# Fitting a nanobody to the strands of THEM4

A protein face built from β-strands poses an awkward chemical problem when oily and charged side chains lie side by side. A binder has to cover the former without leaving the latter short of water or partners. The site here, on acyl-coenzyme A thioesterase THEM4 from Carboxydothermus, mixed aromatic rings and isoleucines with lysines and glutamates.

Target sequence: MNEEEKSPNYCFACGKDNPYGLKLEFSYINDEAVAEFTARPEHQGYNGVMHGGLIATLLDEAMAQWLSFNGVRAVTAEMSIKFKKPVPIGVPLTVKGKMIYKKRKIYEMEGYVFGPEEQILAFAVAKFWQTEGEK

Starting nanobody: QVQLVESGGGLVQPGGSLRLSCAASGFTFDDYRMYWVRQAPGKGPEWLSHMIPEFNVKKYTDSVKGRFTISRDNAKNTLYLQMNSLKPDDTAVYYCVAENPARSDRLYWGQGTQVTVSS

Modelled complex:
């Protein structure tokens, strides 16, 4: 393993330098963090369907990206996920994160994975604890 | 096509109660964010309360917290607002609003129901 590849961009979800990462690229649009993503065969759990843990990664990163766009450094404290429908490999997805509510250092967030026809495939709510970086 | 029909408004004396209903059709009710918004004469809209899909998350503005309760019945595709301890300042048209989380630039509004609080 090449040690010089240990850059800050090694995040599995959004890191550009992680060769096994999802390489999600988020934009900030209409007070939402938004990314497009198409799962590859190596992301599957059951044949043809994205692994549930990786779906959780999409949701967590979307909510974290909203916080990052708003200058908030935080860690995920808890997350509840509804897996509403299978997430197929090879199908374009839209992943979104948005704040529901802030109380002191706790941010309540929601995240979504949408299919091509705006169908909700997975949905989460989570609490993030702010560590620093308040605006 | 999305339709929202409010009912349950009327004239009530201060201290009274009303329960508003919003019958929804034309969308997957369970998947939408739902809001109650009111607009008094000569004032801008006030977003009173909302519910987030499937996790029973309820939020209220300070002016109604403790007096109003939002709820939903997904089997009946109906949103409710229980309004207690009504004050003259609560006089307004009350709207049910639906939002598809996939299309946050699109809000669907009902026609509104009038609530009048006076002695």
């Amino acid at each position: 393993m090449n040690e010089e590849e240990k850059s800050p961009n090694y995040c599995f979800a959004c890191g550009k330098d992680n060769p096994y990462g999802l390489k999600l690229e988020f934009s900030y649009i209409n007070d939402e963090a938004v990314a497009e993503f198409t799962a590859r065969p190596e992301h599957q759990g059951y044949n043809g369907v994205m692994h549930g843990g990786l779906i959780a990664t999409l949701l967590d990163e979307a909510m974290a990206q909203w916080l990052s766009f708003n200058g908030v450094r935080a860690v995920t404290a808890e997350m509840s996920i509804k897996f509403k429908k299978p997430v197929p490999i090879g199908v374009p997805l839209t992943v979104k994160g948005k704040m529901i509510y802030k109380k002191r250092k706790i941010y309540e967030m929601e995240g979504y994975v949408f299919g091509p026809e705006e169908q909700i495939l997975a949905f989460a709510v989570a609490k993030f604890w702010q560590t620093e970086g308040e605006k | 096509q999305v339709q929202l029909v409010e009912s349950g408004g009327g004239l009530v004396q201060p201290g009274g109660s009303l329960r508003l209903s919003c019958a929804a059709s034309g969308f997957t009710f369970d998947d939408y964010r739902m809001y109650w918004v009111r607009q008094a004469p000569g004032k801008g809209p006030e977003w009173l309360s909302h519910m987030i899909p499937e996790f029973n998350v309820k939020k209220y503005t300070d002016s109604v917290k403790g007096r109003f309760t939002i709820s939903r019945d997904n089997a009946k595709n109906t949103l409710y607002l229980q309004m207690n301890s009504l004050k003259p300042d609560d006089t307004a048209v009350y709207y049910c609003v639906a939002e598809n989380p996939a299309r946050s630039d699109r809000l669907y509004w009902g026609q509104g129901t009038q609530v009048t609080v006076s002695s």

All structures and outcomes here were computed, and no affinity was measured. Numbering runs sequentially along each chain, without an antibody scheme. Each candidate was built from the incumbent, the best design so far, and compared with it.

## The CDR2 and CDR3 contacts

The first candidate combined E54D, P101L and R103L. The nanobody's E54 had formed a salt bridge with target K84 and touched F123, its P101 had rested on Y112 and F114, and its R103 had paired with E118. The candidate ranked worse and could not be placed reliably on the target. Losing the arginine's charge may have hurt, but the edits could not be separated.

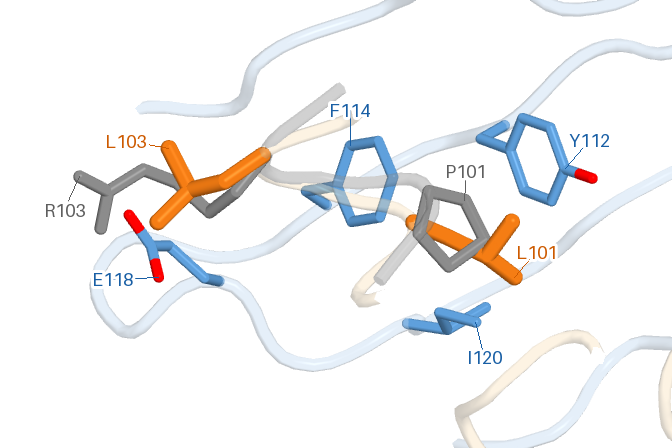
P101L and R103L beside target Y112, F114, E118 and I120, with old side chains gray, new ones orange and target residues blue. Here and below, any dashes link polar atoms that lie close in one sampled model; a bond that most other predictions lack is treated as absent in the text.

K59H changed a CDR2 lysine that lay against target I100 and Y101 and made a salt bridge to E108. The modelled interface improved, and this became the incumbent. Histidine kept those neighbors and hydrogen-bonded to E108, although the nanobody's P101 lost touch with F114. A compact polar ring may have suited this partly oily spot better than a flexible lysine.

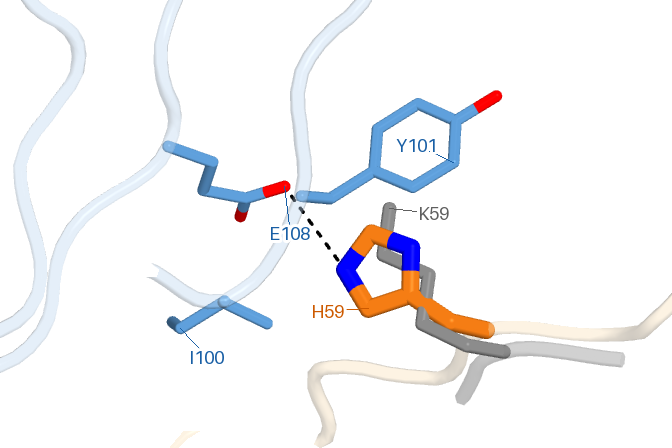
K59H with target I100, Y101 and E108.

Next came P101L alone, replacing a proline that now touched only target Y112. The modelled interaction got weaker. Leucine reached F114 as well, but the hydrogen bond from the nanobody's H59 to E108 disappeared. The local gain may have come with an unfavorable shift elsewhere.

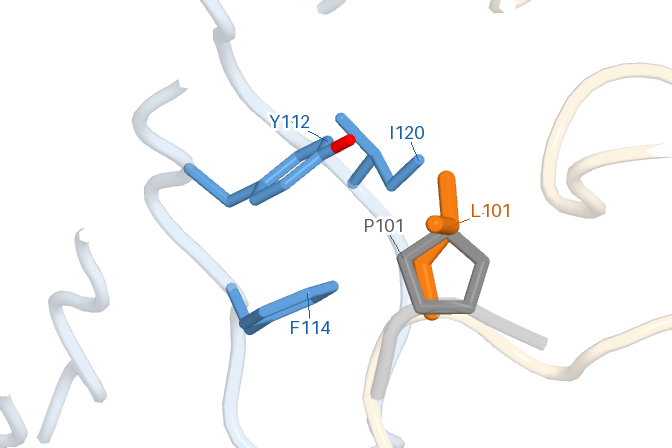
P101L with target Y112, F114 and I120.

A102I enlarged a CDR3 alanine that sat against target F114 and E118 and hydrogen-bonded through its backbone to K96. This candidate ranked far worse, with no dependable binding geometry. A side chain that branches close to the backbone may have been hard to accommodate in this design.

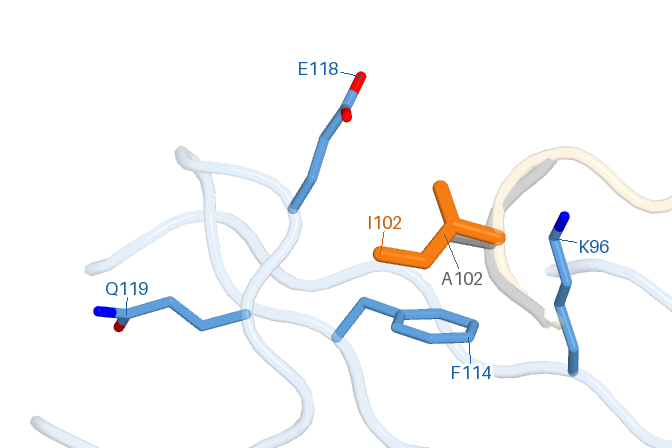
A102I with target K96, F114, E118 and Q119.

The following candidate joined A102I to I52P and E54D. In the incumbent, I52 touched target I100, while E54 lay along K82 and F123 and paired with K84. The modelled interface deteriorated. P52 met F123 and V125, D54 kept only the salt bridge, and I102 preserved alanine's contacts. Elsewhere, the nanobody's R33 hydrogen-bonded to Y112 and its H50 reached I100. These contacts did not clearly explain the decline.

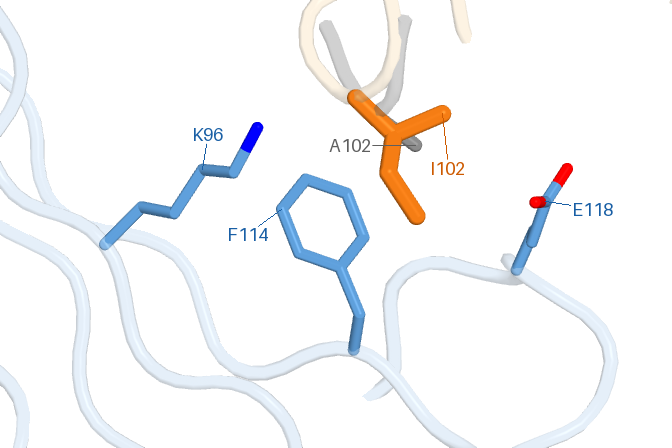
A102I with target K96, F114 and E118.

E54D alone shortened the acid beside target K82, K84 and F123 by one carbon. The ranking was essentially unchanged, and the incumbent stayed. Aspartate retained those contacts and added a backbone hydrogen bond with K82, suggesting that either acid could serve here.

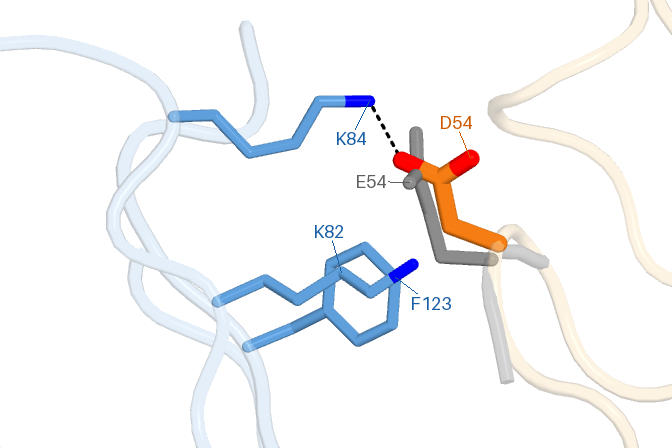
E54D with target K82, K84 and F123.

Pairing E54D with A102I altered both that acid and the alanine next to target F114. The pair was predicted to diminish binding sharply, and no convincing complex emerged. The single edits pointed to isoleucine as the likelier cause.

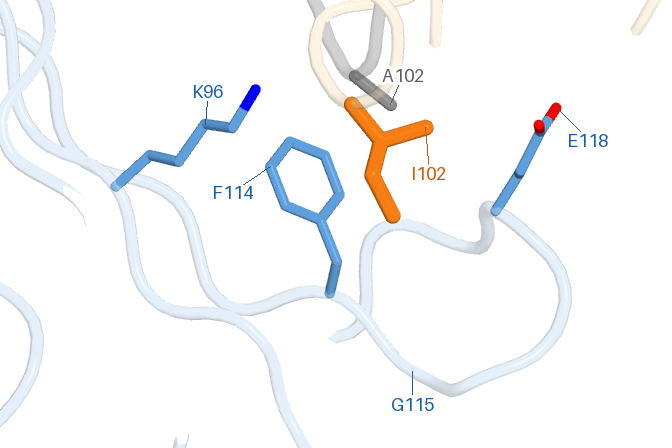
A102I with target K96, F114, G115 and E118.

Another candidate added S104P to that pair, removing a serine that hydrogen-bonded to target N30. It ranked far below the incumbent. D54 held the K84 salt bridge and I102 the K96 backbone bond, while P104 only grazed target E32 and K96. Proline could not supply serine's hydrogen bond, though the pair had fared badly even without it.

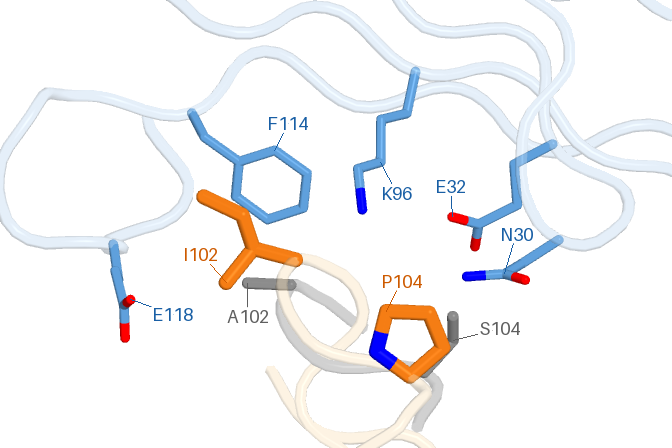
A102I and S104P with target N30, E32, K96, F114 and E118.

## Around the target's K84 and F123

D31E, V57S and A102V came together. The nanobody's D31 had paired with target K84 and touched I120, V57 had touched V125, and A102 had adjoined F114. The modelled interface deteriorated severely, leaving the binding position uncertain. Valine branches as isoleucine does and may have shared its difficulty, but the longer acid or the polar serine could also have contributed.

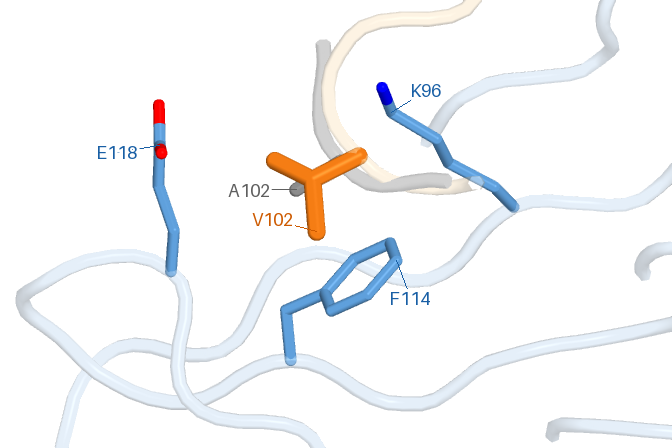
A102V with target K96, F114 and E118.

D31R, I52E and F55Y changed the acid facing target K84, the isoleucine on I100, and a phenylalanine spread across S80, I81, K82, F123, A124 and V125. This candidate ranked much worse and had no trustworthy placement. Plausibly, arginine repelled K84 and glutamate sat poorly among oily side chains near target E110, but no edit was tested separately.

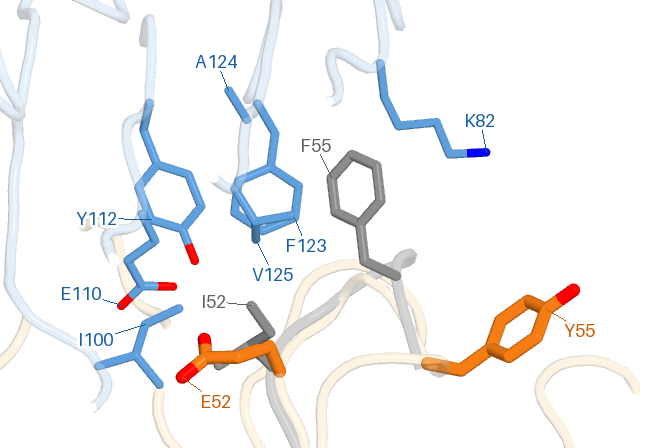
F55Y and I52E laid onto the earlier design's pose, near target K82, I100, E110, F123 and V125.

I52G, E54D and H59K removed the side chain touching target I100, shortened K84's partner, and reverted the histidine beside Y101 and E108. The modelled interaction weakened. Neither G52 nor K59 held a lasting contact, and D54, still touching F123, lay near the like-charged E110. New contacts from the nanobody's R33 to Y112 and P101 to F114 apparently did not compensate for a loosened CDR2.

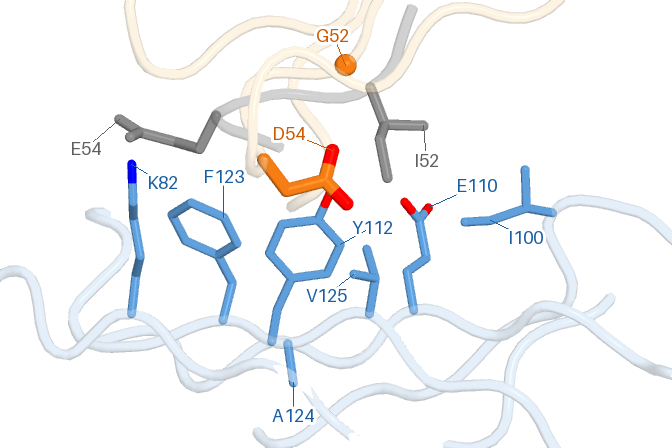
E54D and I52G with target K82, I100, E110, Y112 and F123.

E54F, F55V and N100L replaced the acid paired with target K84, the broadly contacting phenylalanine, and an asparagine that just brushed E118. The combination was predicted to diminish binding. F54 touched K84, I120 and F123, V55 met only F123, and L100 stayed peripheral, while the nanobody's P101 regained F114. The missing salt bridge was one plausible cost.

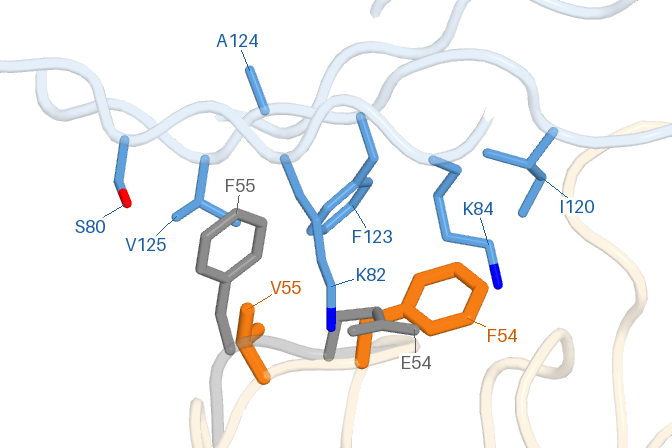
F55V and E54F with target K82, K84, I120, F123 and V125.

N100D alone put a charge on the asparagine's position at the fringe of target E118. It ranked worse. The aspartate sat close to that glutamate, so repulsion was the likely reason.

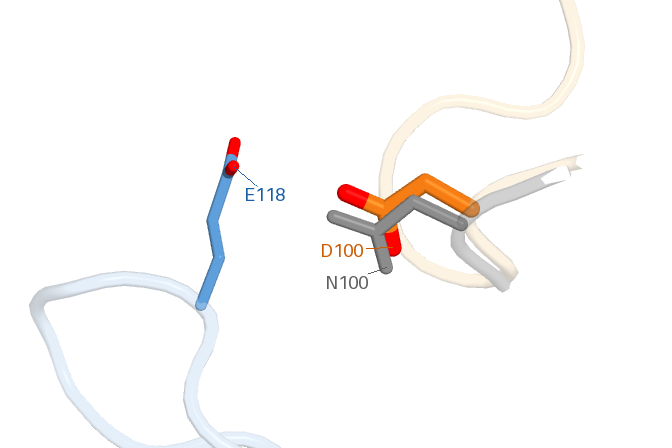
N100D with target E118.

F55T removed the ring spanning target S80 to K82 and F123 to V125. The modelled interaction was about as strong as before, and the incumbent remained. Threonine touched only F123, while the nanobody's P101 picked up F114. The ring's wide footprint apparently mattered less than its size suggested.

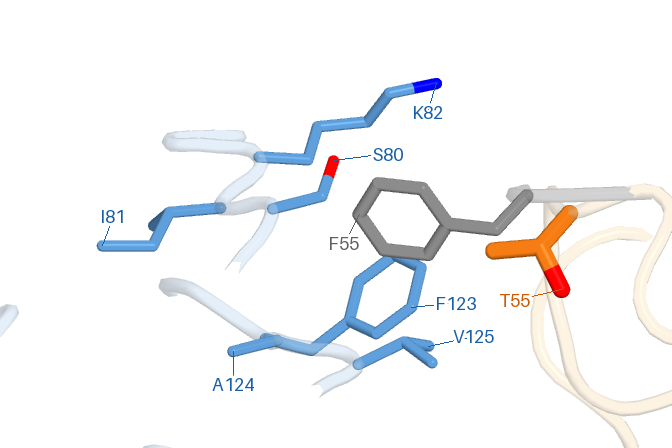
F55T with target S80, I81, K82, F123, A124 and V125.

F55H put a smaller, polar ring in place of the same phenylalanine. The ranking held about level, so the edit was not kept. Histidine made no persistent contact, and P101 again reached target F114. This too suggested that the nanobody's position 55 was forgiving.

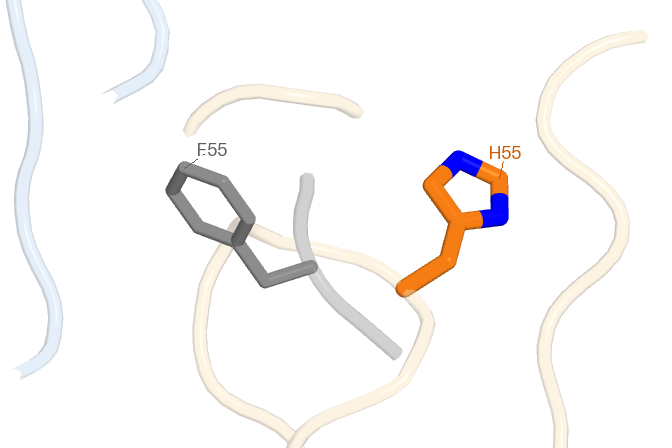
F55H, with the old binder laid onto the new pose and no target residue close enough to draw.

## Between the target's F123 and F114

I52P and A102I were combined with E54 left intact, changing the residues that touched target I100 and F114, respectively. The pair was predicted to boost binding and became the incumbent. P52 met F123, and I102 kept alanine's contacts. The nanobody's D30 gained a backbone hydrogen bond with K84, P53 reached I120 and E54 settled against K84, while F55 left A124.

Since A102I alone had ranked far worse, proline perhaps reseated CDR2 in a way that made isoleucine acceptable. The same pair had ranked worse with E54D, so the acid's length seemed to matter in this setting.

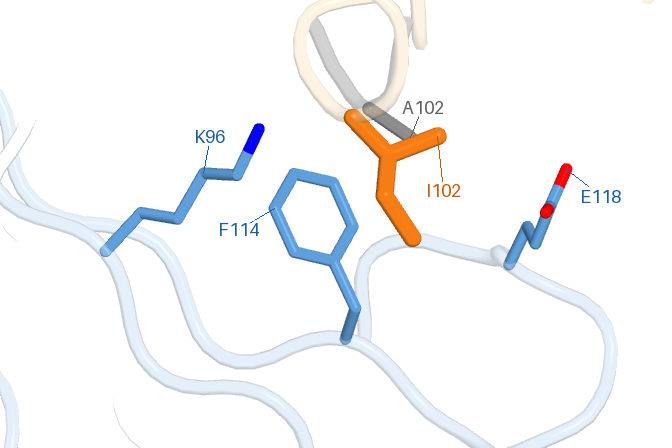
A102I with target K96, F114 and E118.

P52A, F55L and I102V trimmed the proline on target F123, the phenylalanine across the neighboring strands, and the isoleucine beside F114 and E118. The modelled interaction got much weaker, and no reliable complex was found. Losing proline's rigidity or shrinking several side chains at once could have been responsible.

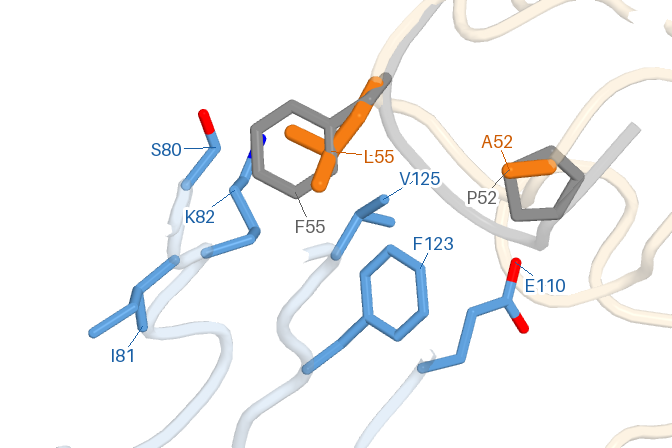
F55L and P52A with target S80, I81, K82, E110, F123 and V125.

D30S, P101M and I102F were tried together. The nanobody's D30 had made a salt bridge and a backbone bond with target K84. P101 had touched Y112, I102 had touched F114 and E118, and both had backbone bonds to K96. The modelled interface improved, and all three edits were carried forward.

S30 kept the backbone bond without the salt bridge. M101 gave up its K96 bond but spanned Y112, F114 and I120, while F102 kept isoleucine's contacts and added T94. Fuller coverage of the hydrophobic patch probably helped, although no single edit could take the credit.

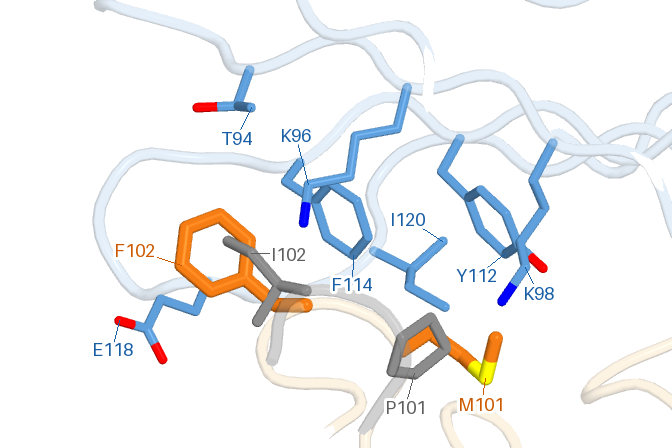
P101M and I102F with target T94, K96, Y112, F114, E118 and I120.

## What the site asked of a binder

That candidate was the best overall, carrying D30S, I52P, K59H, P101M and A102F. It ranked far better than the start, with a confidently predicted interface.

Final nanobody: QVQLVESGGGLVQPGGSLRLSCAASGFTFSDYRMYWVRQAPGKGPEWLSHMPPEFNVKHYTDSVKGRFTISRDNAKNTLYLQMNSLKPDDTAVYYCVAENMFRSDRLYWGQGTQVTVSS

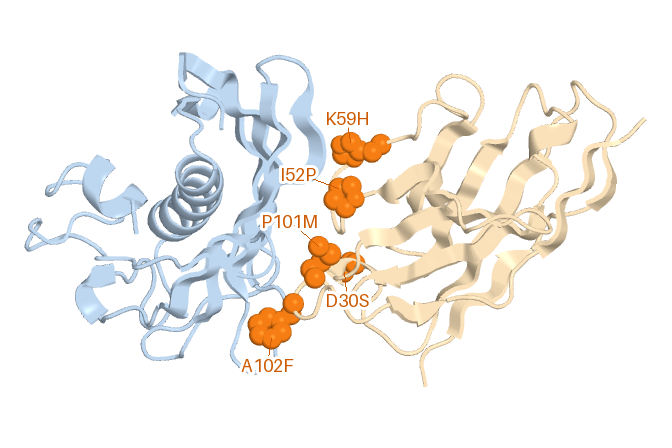
The final complex, with the target pale blue, the nanobody pale orange and side chains that differ from the start as orange spheres.

The predictions favored a hydrophobic center with complementary charges around it. On the nanobody, M101 and F102 covered the target's Y112 and F114 patch, with a backbone bond from F102 to K96, while P52 and P53 sat against F123. The acids D31 and E54 faced target K84, R33 paired with E110, and R103 paired with E118. Histidine was preferred to lysine at position 59, beside target Y101 and E108. Position 55 tolerated smaller, polar residues despite phenylalanine's broad reach.

The predictions disfavored an acid at the nanobody's position 100, leucine at 101, and branched residues at 102 without P52, as well as combinations that removed or reversed the charges at 31, 54 or 103. Extra contacts alone did not ensure a better ranking, and isoleucine at 102 showed how much an edit's value could depend on another loop.